Q: A leucine on one helix of the target, an anti-sigma factor antagonist from Actinomycetes, lies among the side chains of a 68-residue minibinder. How do these two sequences meet?

Target: MTDTHGTARPGRLSIGLTSVDGVRVVTLRGEIDHTVRERFTEALLPRGDADARTVIDLSEVTFMDSSGVNVLVAAHHEVSDAQGWLRIAGARDPVRRLLHLVALDQVIACHPTVEEALAA

Starting binder: SEVRRRIEEERERFLEFLRRLHPEPIESVRIKLKEIEDEGERWLRVNIPARIKGRPYLNVFVIRLPPQ

Here is the predicted structure of the unmutated complex.
Amino acid sequence: MTDTHGTARPGRLSIGLTSVDGVRVVTLRGEIDHTVRERFTEALLPRGDADARTVIDLSEVTFMDSSGVNVLVAAHHEVSDAQGWLRIAGARDPVRRLLHLVALDQVIACHPTVEEALAA
Amino acid sequence: SEVRRRIEEERERFLEFLRRLHPEPIESVRIKLKEIEDEGERWLRVNIPARIKGRPYLNVFVIRLPPQ
């Protein structure tokens, strides 16, 4: 990770990527709205079969709007097409309530912790 | 109305997002609406489906409705 494209922007959203037993864990911190949509999309969409099993850790996300929901739905379809899965971990209010109101928690499995999402 | 205008704005934003994600033409389908109640509040859940080369995509959001 180097210069212009590798330099972290000061801002509303931080994104961390790691792997646990072949599962991609995407950790997000801050706020998700239209201003970070492209970064959020790039982090979640699979680049190949290696990214087909993904846990999204939302435990440090303090806000999300319809832009975030759009990305989650798109990512769910893409990983499902790759015969994988997408699971959400650690969503708290107000994000958890948004996921409930839009019924996305009926489509994408939501777990209280990353550990539970990995073990599902 | 304000609800219709918001739905149109969300639809336009969703289609713009899909165009940036996929270069292929977007086929929209019928918008679906459902009124829900949660914690004593009334909401309208709006589903905006789309298809790109037969693959389904969905935008979903909620609009708070005034009390009855």
């Amino acid at each position: 990770m180097t210069d212009t494209h590798g330099t972290a922007r000061p801002g509303r959203l931080s994104i961390g990527l790691t792997s646990v037993d072949g599962v991609r864990v995407v950790t997000l911190r801050g706020e998700i709205d239209h201003t970070v949509r492209e970064r959020f999309t790039e982090a979640l969409l699979p680049r190949g079969d290696a990214d087909a099993r993904t846990v999204i850790d939302l435990s440090e996300v303090t806000f999300m709007d319809s832009s975030g929901v759009n990305v989650l739905v798109a990512a769910h379809h893409e990983v499902s097409d790759a015969q994988g899965w997408l699971r959400i971990a650690g969503a708290r209010d107000p994000v958890r309530r948004l996921l409930h109101l839009v019924a996305l928690d009926q489509v994408i499995a939501c777990h209280p912790t990353v550990e539970e999402a990995l073990a599902a | 109305s304000e609800v219709r205008r918001r739905i149109e704005e969300e639809r336009e934003r969703f289609l713009e997002f899909l165009r940036r994600l996929h270069p292929e033409p977007i086929e929209s389908v019928r918008i679906k609406l459902k009124e829900i109640e949660d914690e004593g509040e009334r909401w309208l859940r709006v589903n905006i489906p789309a298809r790109i080369k037969g693959r389904p995509y969905l935008n979903v959001f909620v609009i708070r409705l005034p009390p009855q």

A: That leucine is Leu101. The binder's strands cover it and the neighbouring Val102, with salt bridges to target Arg97, Glu78 and Asp81, while the binder's first helix reaches target Ser66 and Asn70. Every structure and outcome here is computed, and none comes from an assay.

Q: Each trial makes a substitution in the parent sequence, the best binder so far. What does Asn59→Tyr do in the third strand?

A: Predicted binding is weaker. Tyrosine keeps the contact with target Asn70 and adds a hydrogen bond to target Ser66, but binder Phe17 loses target Val71 and binder Tyr57 loses target Glu78. These losses may outweigh the gains.

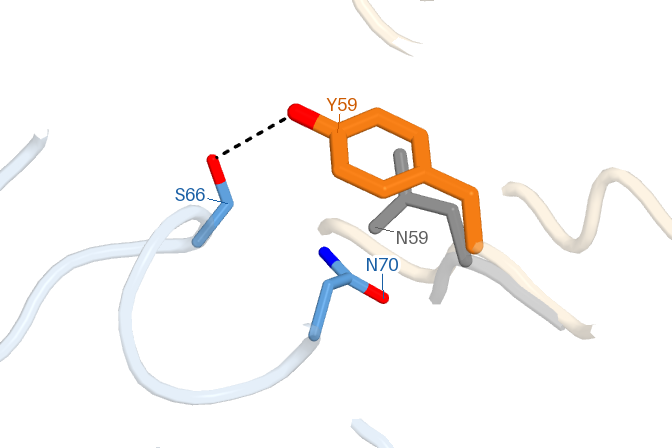
Asn59→Tyr, with the old side chain gray, the new one orange, and target Ser66 and Asn70 blue. Only one of the repeated predictions is pictured each time, with dashes for its possible hydrogen bonds; the description keeps to bonds found in a majority of the models.

Q: And Phe17→Gln, in the first helix?

A: Computed binding stays about level, so the parent sequence stands. The ring rests against target Arg37, Asn70 and Val71, whereas glutamine only grazes Arg37. New hydrogen bonds from the binder's third strand to Asn70 may compensate.

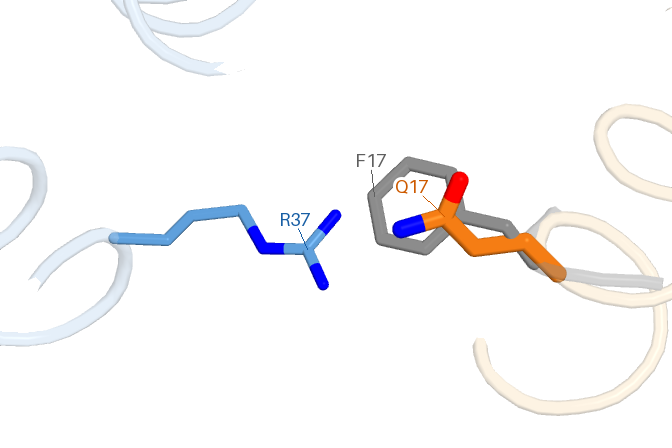
Phe17→Gln near target Arg37, with the old binder laid onto the new pose.

Q: What about Glu10→Tyr, in the same helix?

A: The modelled interaction gets much weaker. Glutamate's hydrogen bond to target Ser66 gives way to a glancing contact, and binder Phe17 comes off target Asn70 and Val71. The bulky ring may shift how the helix sits.

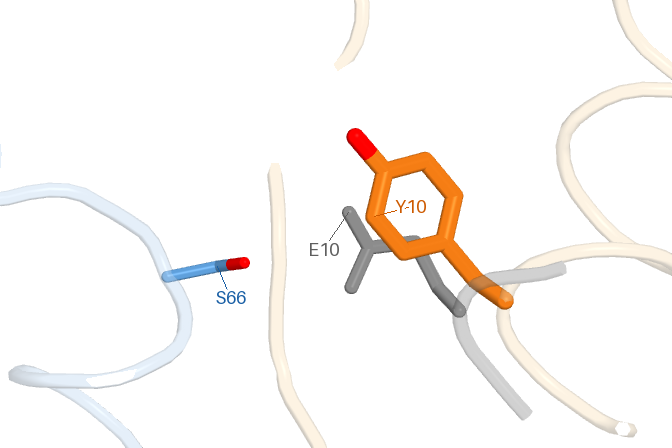
Glu10→Tyr beside target Ser66.

Q: How does Arg45→Ala fare in the second strand?

A: It is predicted to impair binding severely. Arginine hydrogen-bonds to the backbone of target Leu101 and lies against target Val102. Alanine's methyl group has neither that reach nor a hydrogen-bond donor, and the binder can no longer be placed reliably.

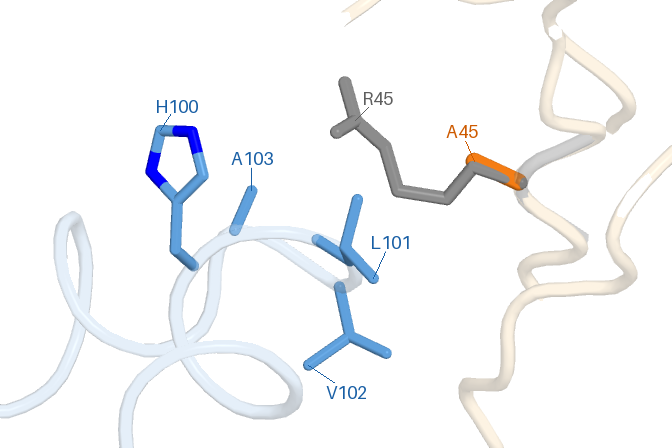
Arg45→Ala laid onto the earlier pose, by target His100, Leu101, Val102 and Ala103.

Q: And Arg45→Tyr?

A: Computed binding goes down. Tyrosine makes no lasting contact with the target, and binder Asp38 loses its hydrogen bond to target His100. Size alone apparently cannot replace arginine.

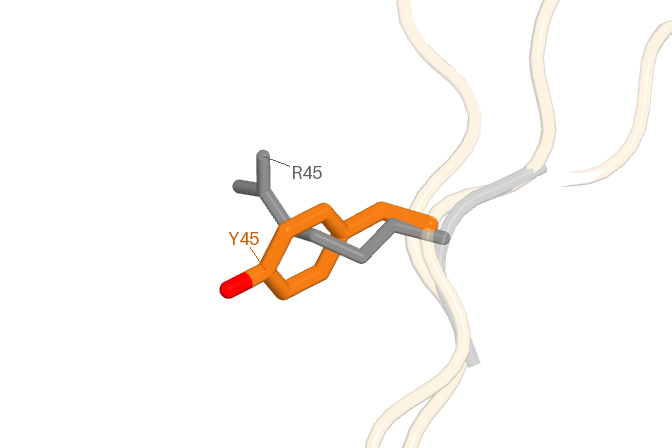
Arg45→Tyr, with the old binder laid onto the new pose and no target residue close enough to draw.

Q: What happens with Phe17→Glu?

A: Predicted binding is stronger, and this becomes the parent sequence. Glutamate gives up the ring's packing and has no steady target partner. Elsewhere, backbone hydrogen bonds appear from binder Asp38 to target Arg97 and from binder Val60 to target Asn70, while contacts made by binder Glu10, Tyr57 and Asn59 fade. The strands may settle better, but glutamine also brings the Val60 bond without a net gain, so the explanation is incomplete.

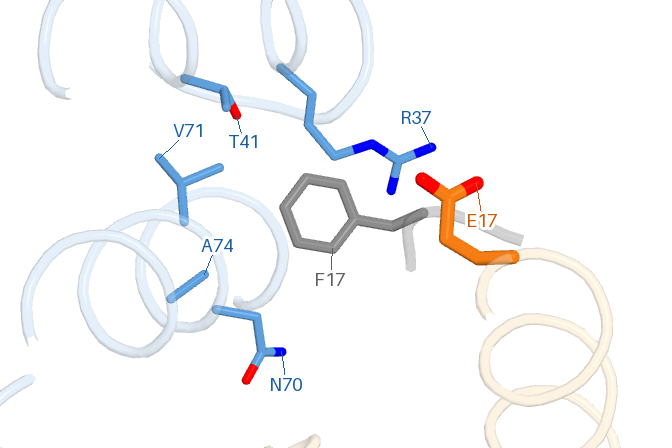
Phe17→Glu with target Arg37, Thr41, Asn70, Val71 and Ala74.

Q: With Glu17 in place, what does Val62→Ile do in the third strand?

A: It is predicted to be harmful. Isoleucine keeps valine's contact with target Leu101 and also reaches target Leu98. The contacts do not explain the drop, though the extra methyl group may crowd the site.

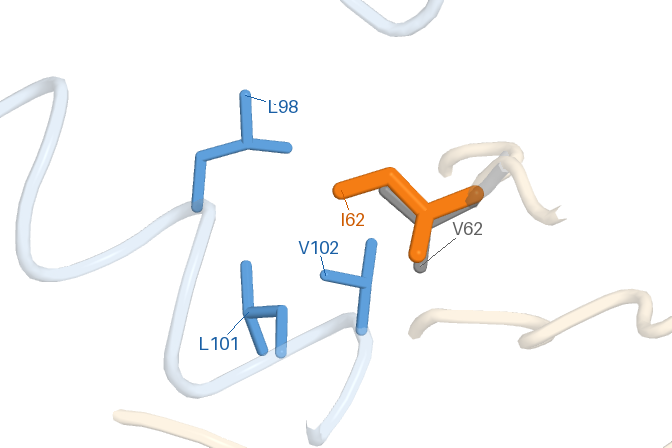
Val62→Ile among target Leu98, Leu101 and Val102.

Q: And Val62→Lys?

A: Computed binding falls sharply, and no dependable bound arrangement emerges. Valine sits against target Leu101, a nonpolar surface where burying lysine's charge is probably costly.

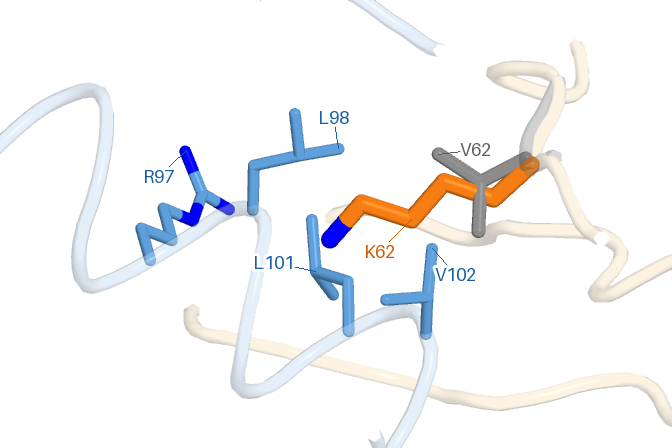
Val62→Lys laid onto the earlier pose, near target Arg97, Leu98, Leu101 and Val102.

Q: What comes of Trp43→Gln, in the second strand?

A: Predicted binding is far weaker, with the binder's placement uncertain. Tryptophan lays a broad ring against target Leu101, cover that a smaller, polar glutamine probably cannot supply.

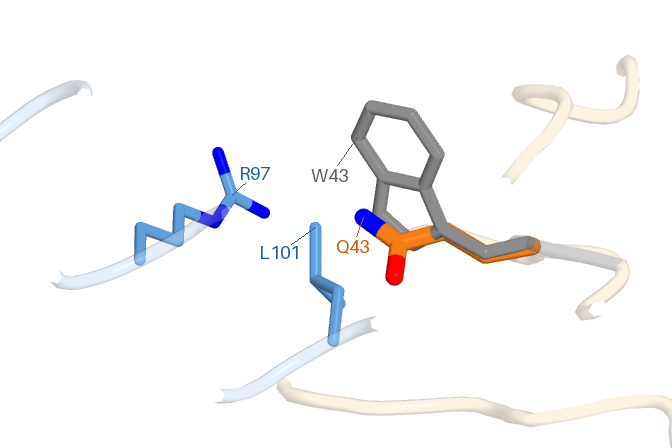
Trp43→Gln laid onto the earlier pose, beside target Arg97 and Leu101.

Q: And Trp43→Tyr?

A: This is predicted to be very harmful too. Tyrosine still touches target Leu101 and adds a hydrogen bond to target Arg97, but binder Asp38 loses its backbone bond to that arginine. The site seems to need tryptophan's particular size and shape.

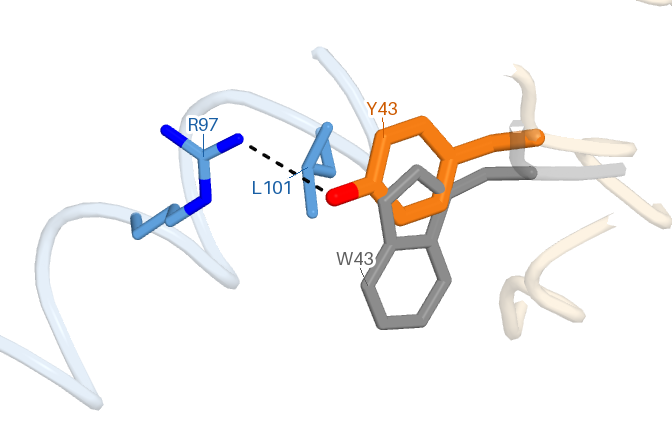
Trp43→Tyr beside target Arg97 and Leu101.

Q: What about Val60→Glu, in the third strand?

A: The modelled interaction gets far weaker. Both the backbone hydrogen bond to target Asn70 and the packing against target Val102 persist, so lost contacts are no explanation. A likely cost is stripping water from a carboxylate next to a hydrophobic side chain.

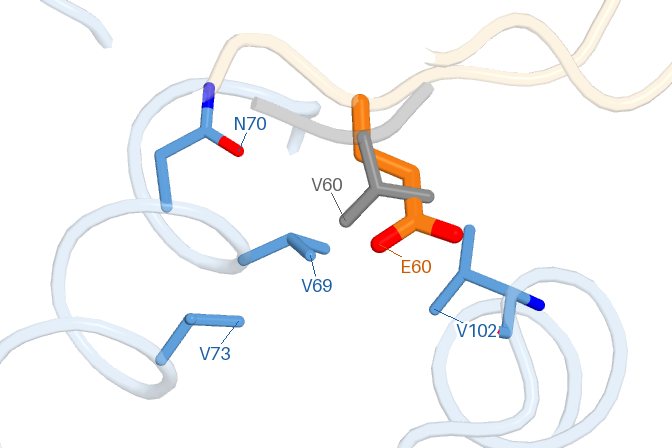
Val60→Glu with target Val69, Asn70, Val73 and Val102.

Q: Next door, how does Asn59→Leu fare?

A: Computed binding goes down. In this parent sequence asparagine only brushes target Asn70, and leucine does the same, leaving the decline unexplained.

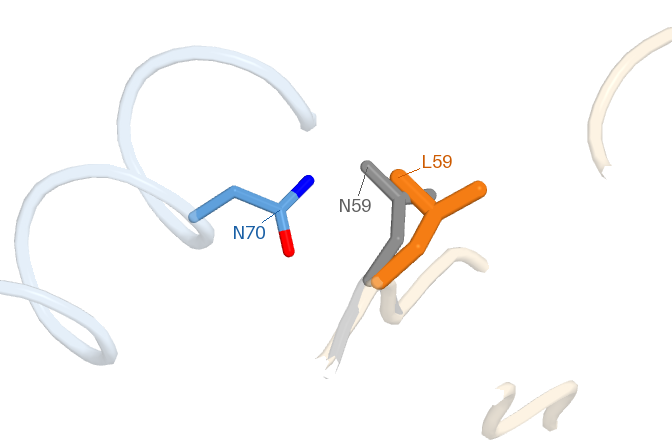
Asn59→Leu beside target Asn70.

Q: What does Arg45→Val do?

A: It is predicted to impair binding greatly. Arginine here bonds to the backbone of target Leu101 and rests on target Val102 and Ala103. Valine scarcely reaches Leu101 and Val102, and binder Val62 also loses Leu101, suggesting that arginine helps seat the neighbouring strand.

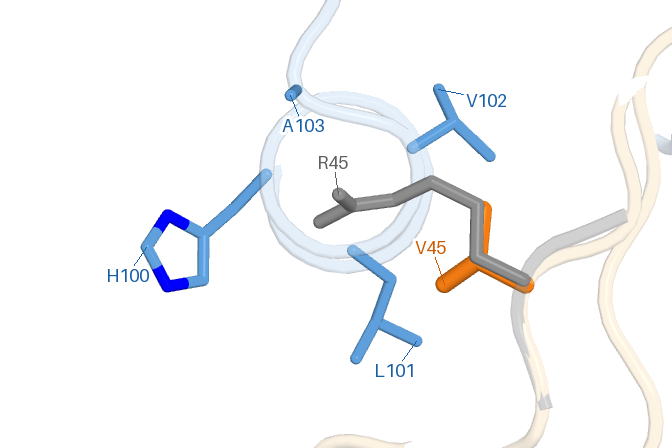
Arg45→Val by target His100, Leu101, Val102 and Ala103.

Q: And Asn59→Tyr, on the present parent sequence?

A: The modelled interaction gets stronger, and Tyr59 is carried forward with Glu17. The ring settles against target Asn70, which asparagine only skims, and binder Glu39 gains packing against target Arg97. The same substitution is predicted to be harmful alongside Phe17, so its value depends on position 17. Perhaps it restores a contact that the starting binder already has.

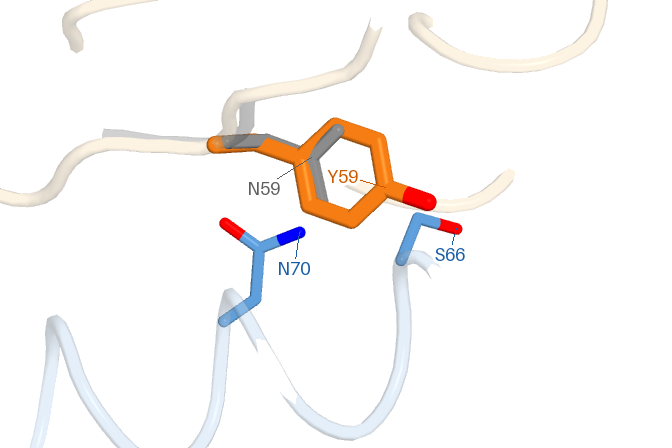
Asn59→Tyr near target Ser66 and Asn70.

Q: What happens with Glu35→Leu, in the first strand?

A: It is predicted to be harmless, but is not kept. Neither side chain holds a contact with the target. Binder Arg55 loses its salt bridge to target Glu78, at little apparent cost.

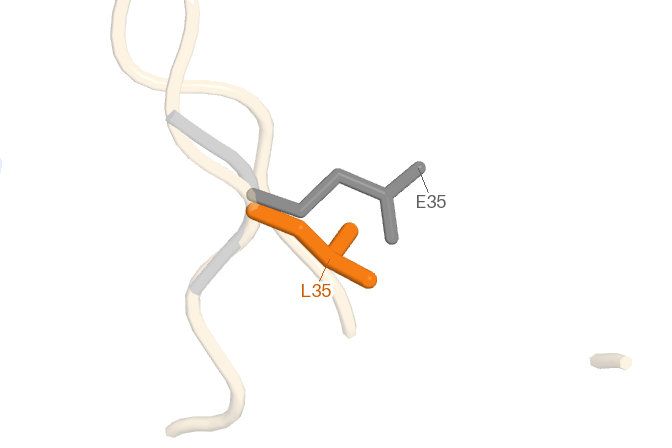
Glu35→Leu, with no target residue close enough to draw.

Q: And Arg45→Phe?

A: Predicted binding is much weaker, and the complex takes no trustworthy shape. Phenylalanine's ring cannot donate arginine's hydrogen bond to the backbone of target Leu101, which may be part of the reason.

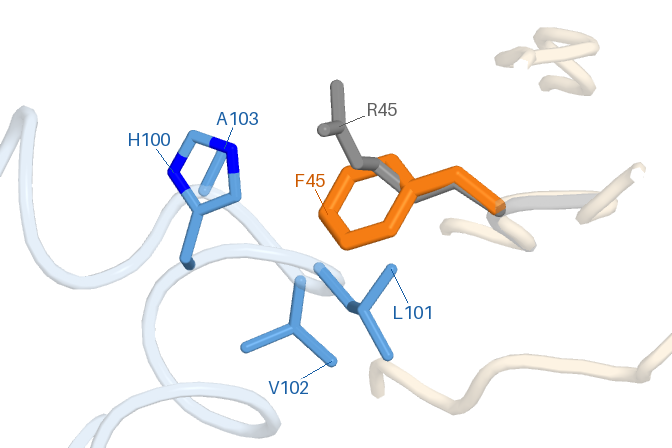
Arg45→Phe laid onto the earlier pose, by target His100, Leu101, Val102 and Ala103.

Q: How does Glu39→Ile fare, in the loop between the first two strands?

A: Computed binding drops steeply. Glutamate lies against target Arg97 and forms a salt bridge with it, whereas the isoleucine variant finds no convincing position on the target.

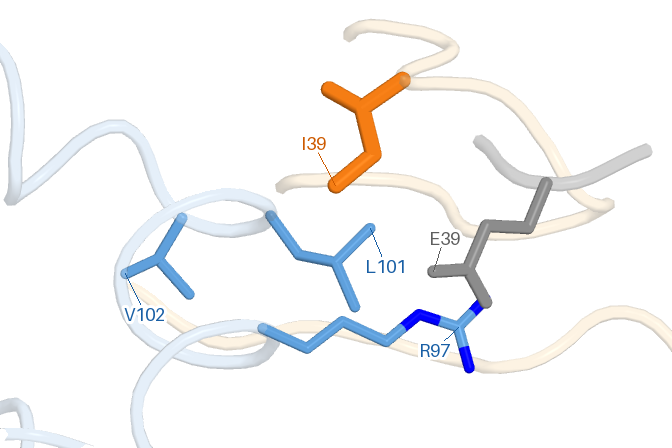
Glu39→Ile laid onto the earlier pose, near target Arg97, Leu101 and Val102.

Q: And Glu39→Tyr?

A: Predicted binding is about the same, and Glu39 stays. Tyrosine hardly meets target Arg97, so this salt bridge appears dispensable. Isoleucine's problem may instead be that its branching close to the backbone suits the loop poorly.

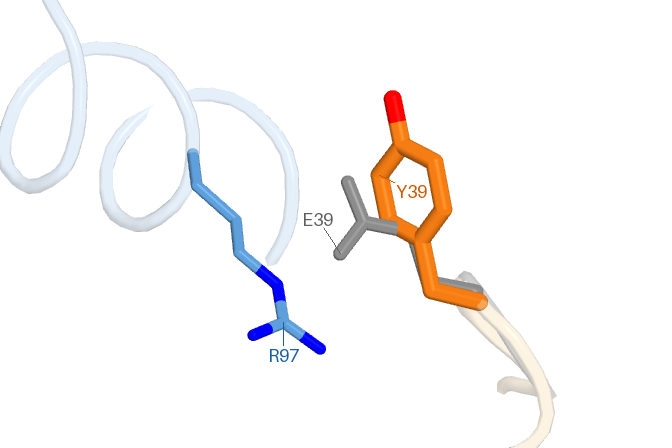
Glu39→Tyr beside target Arg97.

Q: What about Arg55→Lys, in the third strand?

A: The modelled interaction is essentially unchanged, and Arg55 stays. Arginine pairs with both Glu78 and Asp81 of the target, lysine only with Asp81. One salt bridge may be enough here.

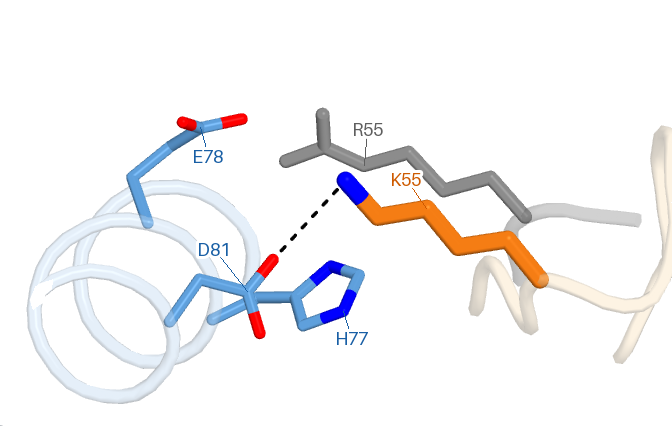
Arg55→Lys with target His77, Glu78 and Asp81.

Q: Which design is best overall?

A: The one carrying Phe17→Glu and Asn59→Tyr. Its predicted binding is far stronger than the starting binder's, and its interface is modelled with confidence.

Final binder: SEVRRRIEEERERFLEELRRLHPEPIESVRIKLKEIEDEGERWLRVNIPARIKGRPYLYVFVIRLPPQ

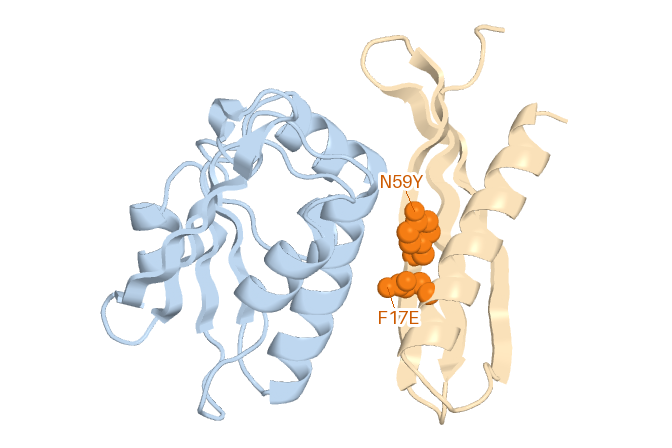
The whole final complex, with the target pale blue, the binder pale orange, and binder Glu17 and Tyr59 as orange spheres.

Q: So what does this target want from a binder?

A: The predictions favor strands that fit closely over target Leu101 and Val102. On the binder, that means tryptophan at 43 for broad cover, small nonpolar valines at 60 and 62, and arginine at 45 to reach the target's backbone. Around this core, binder Asp38, Glu39 and Glu41 offer negative charge to target Arg97, although position 39 also accepts tyrosine. Either arginine or lysine at 55 suits target Asp81. Tyrosine at 59 is favored against target Asn70 once glutamate replaces the binder's Phe17.

The predictions argue against charge at binder positions 60 and 62, extra bulk at 62, smaller side chains at 43, and every replacement tried at 45. They also disfavor tyrosine at 10, isoleucine at 39 and leucine at 59.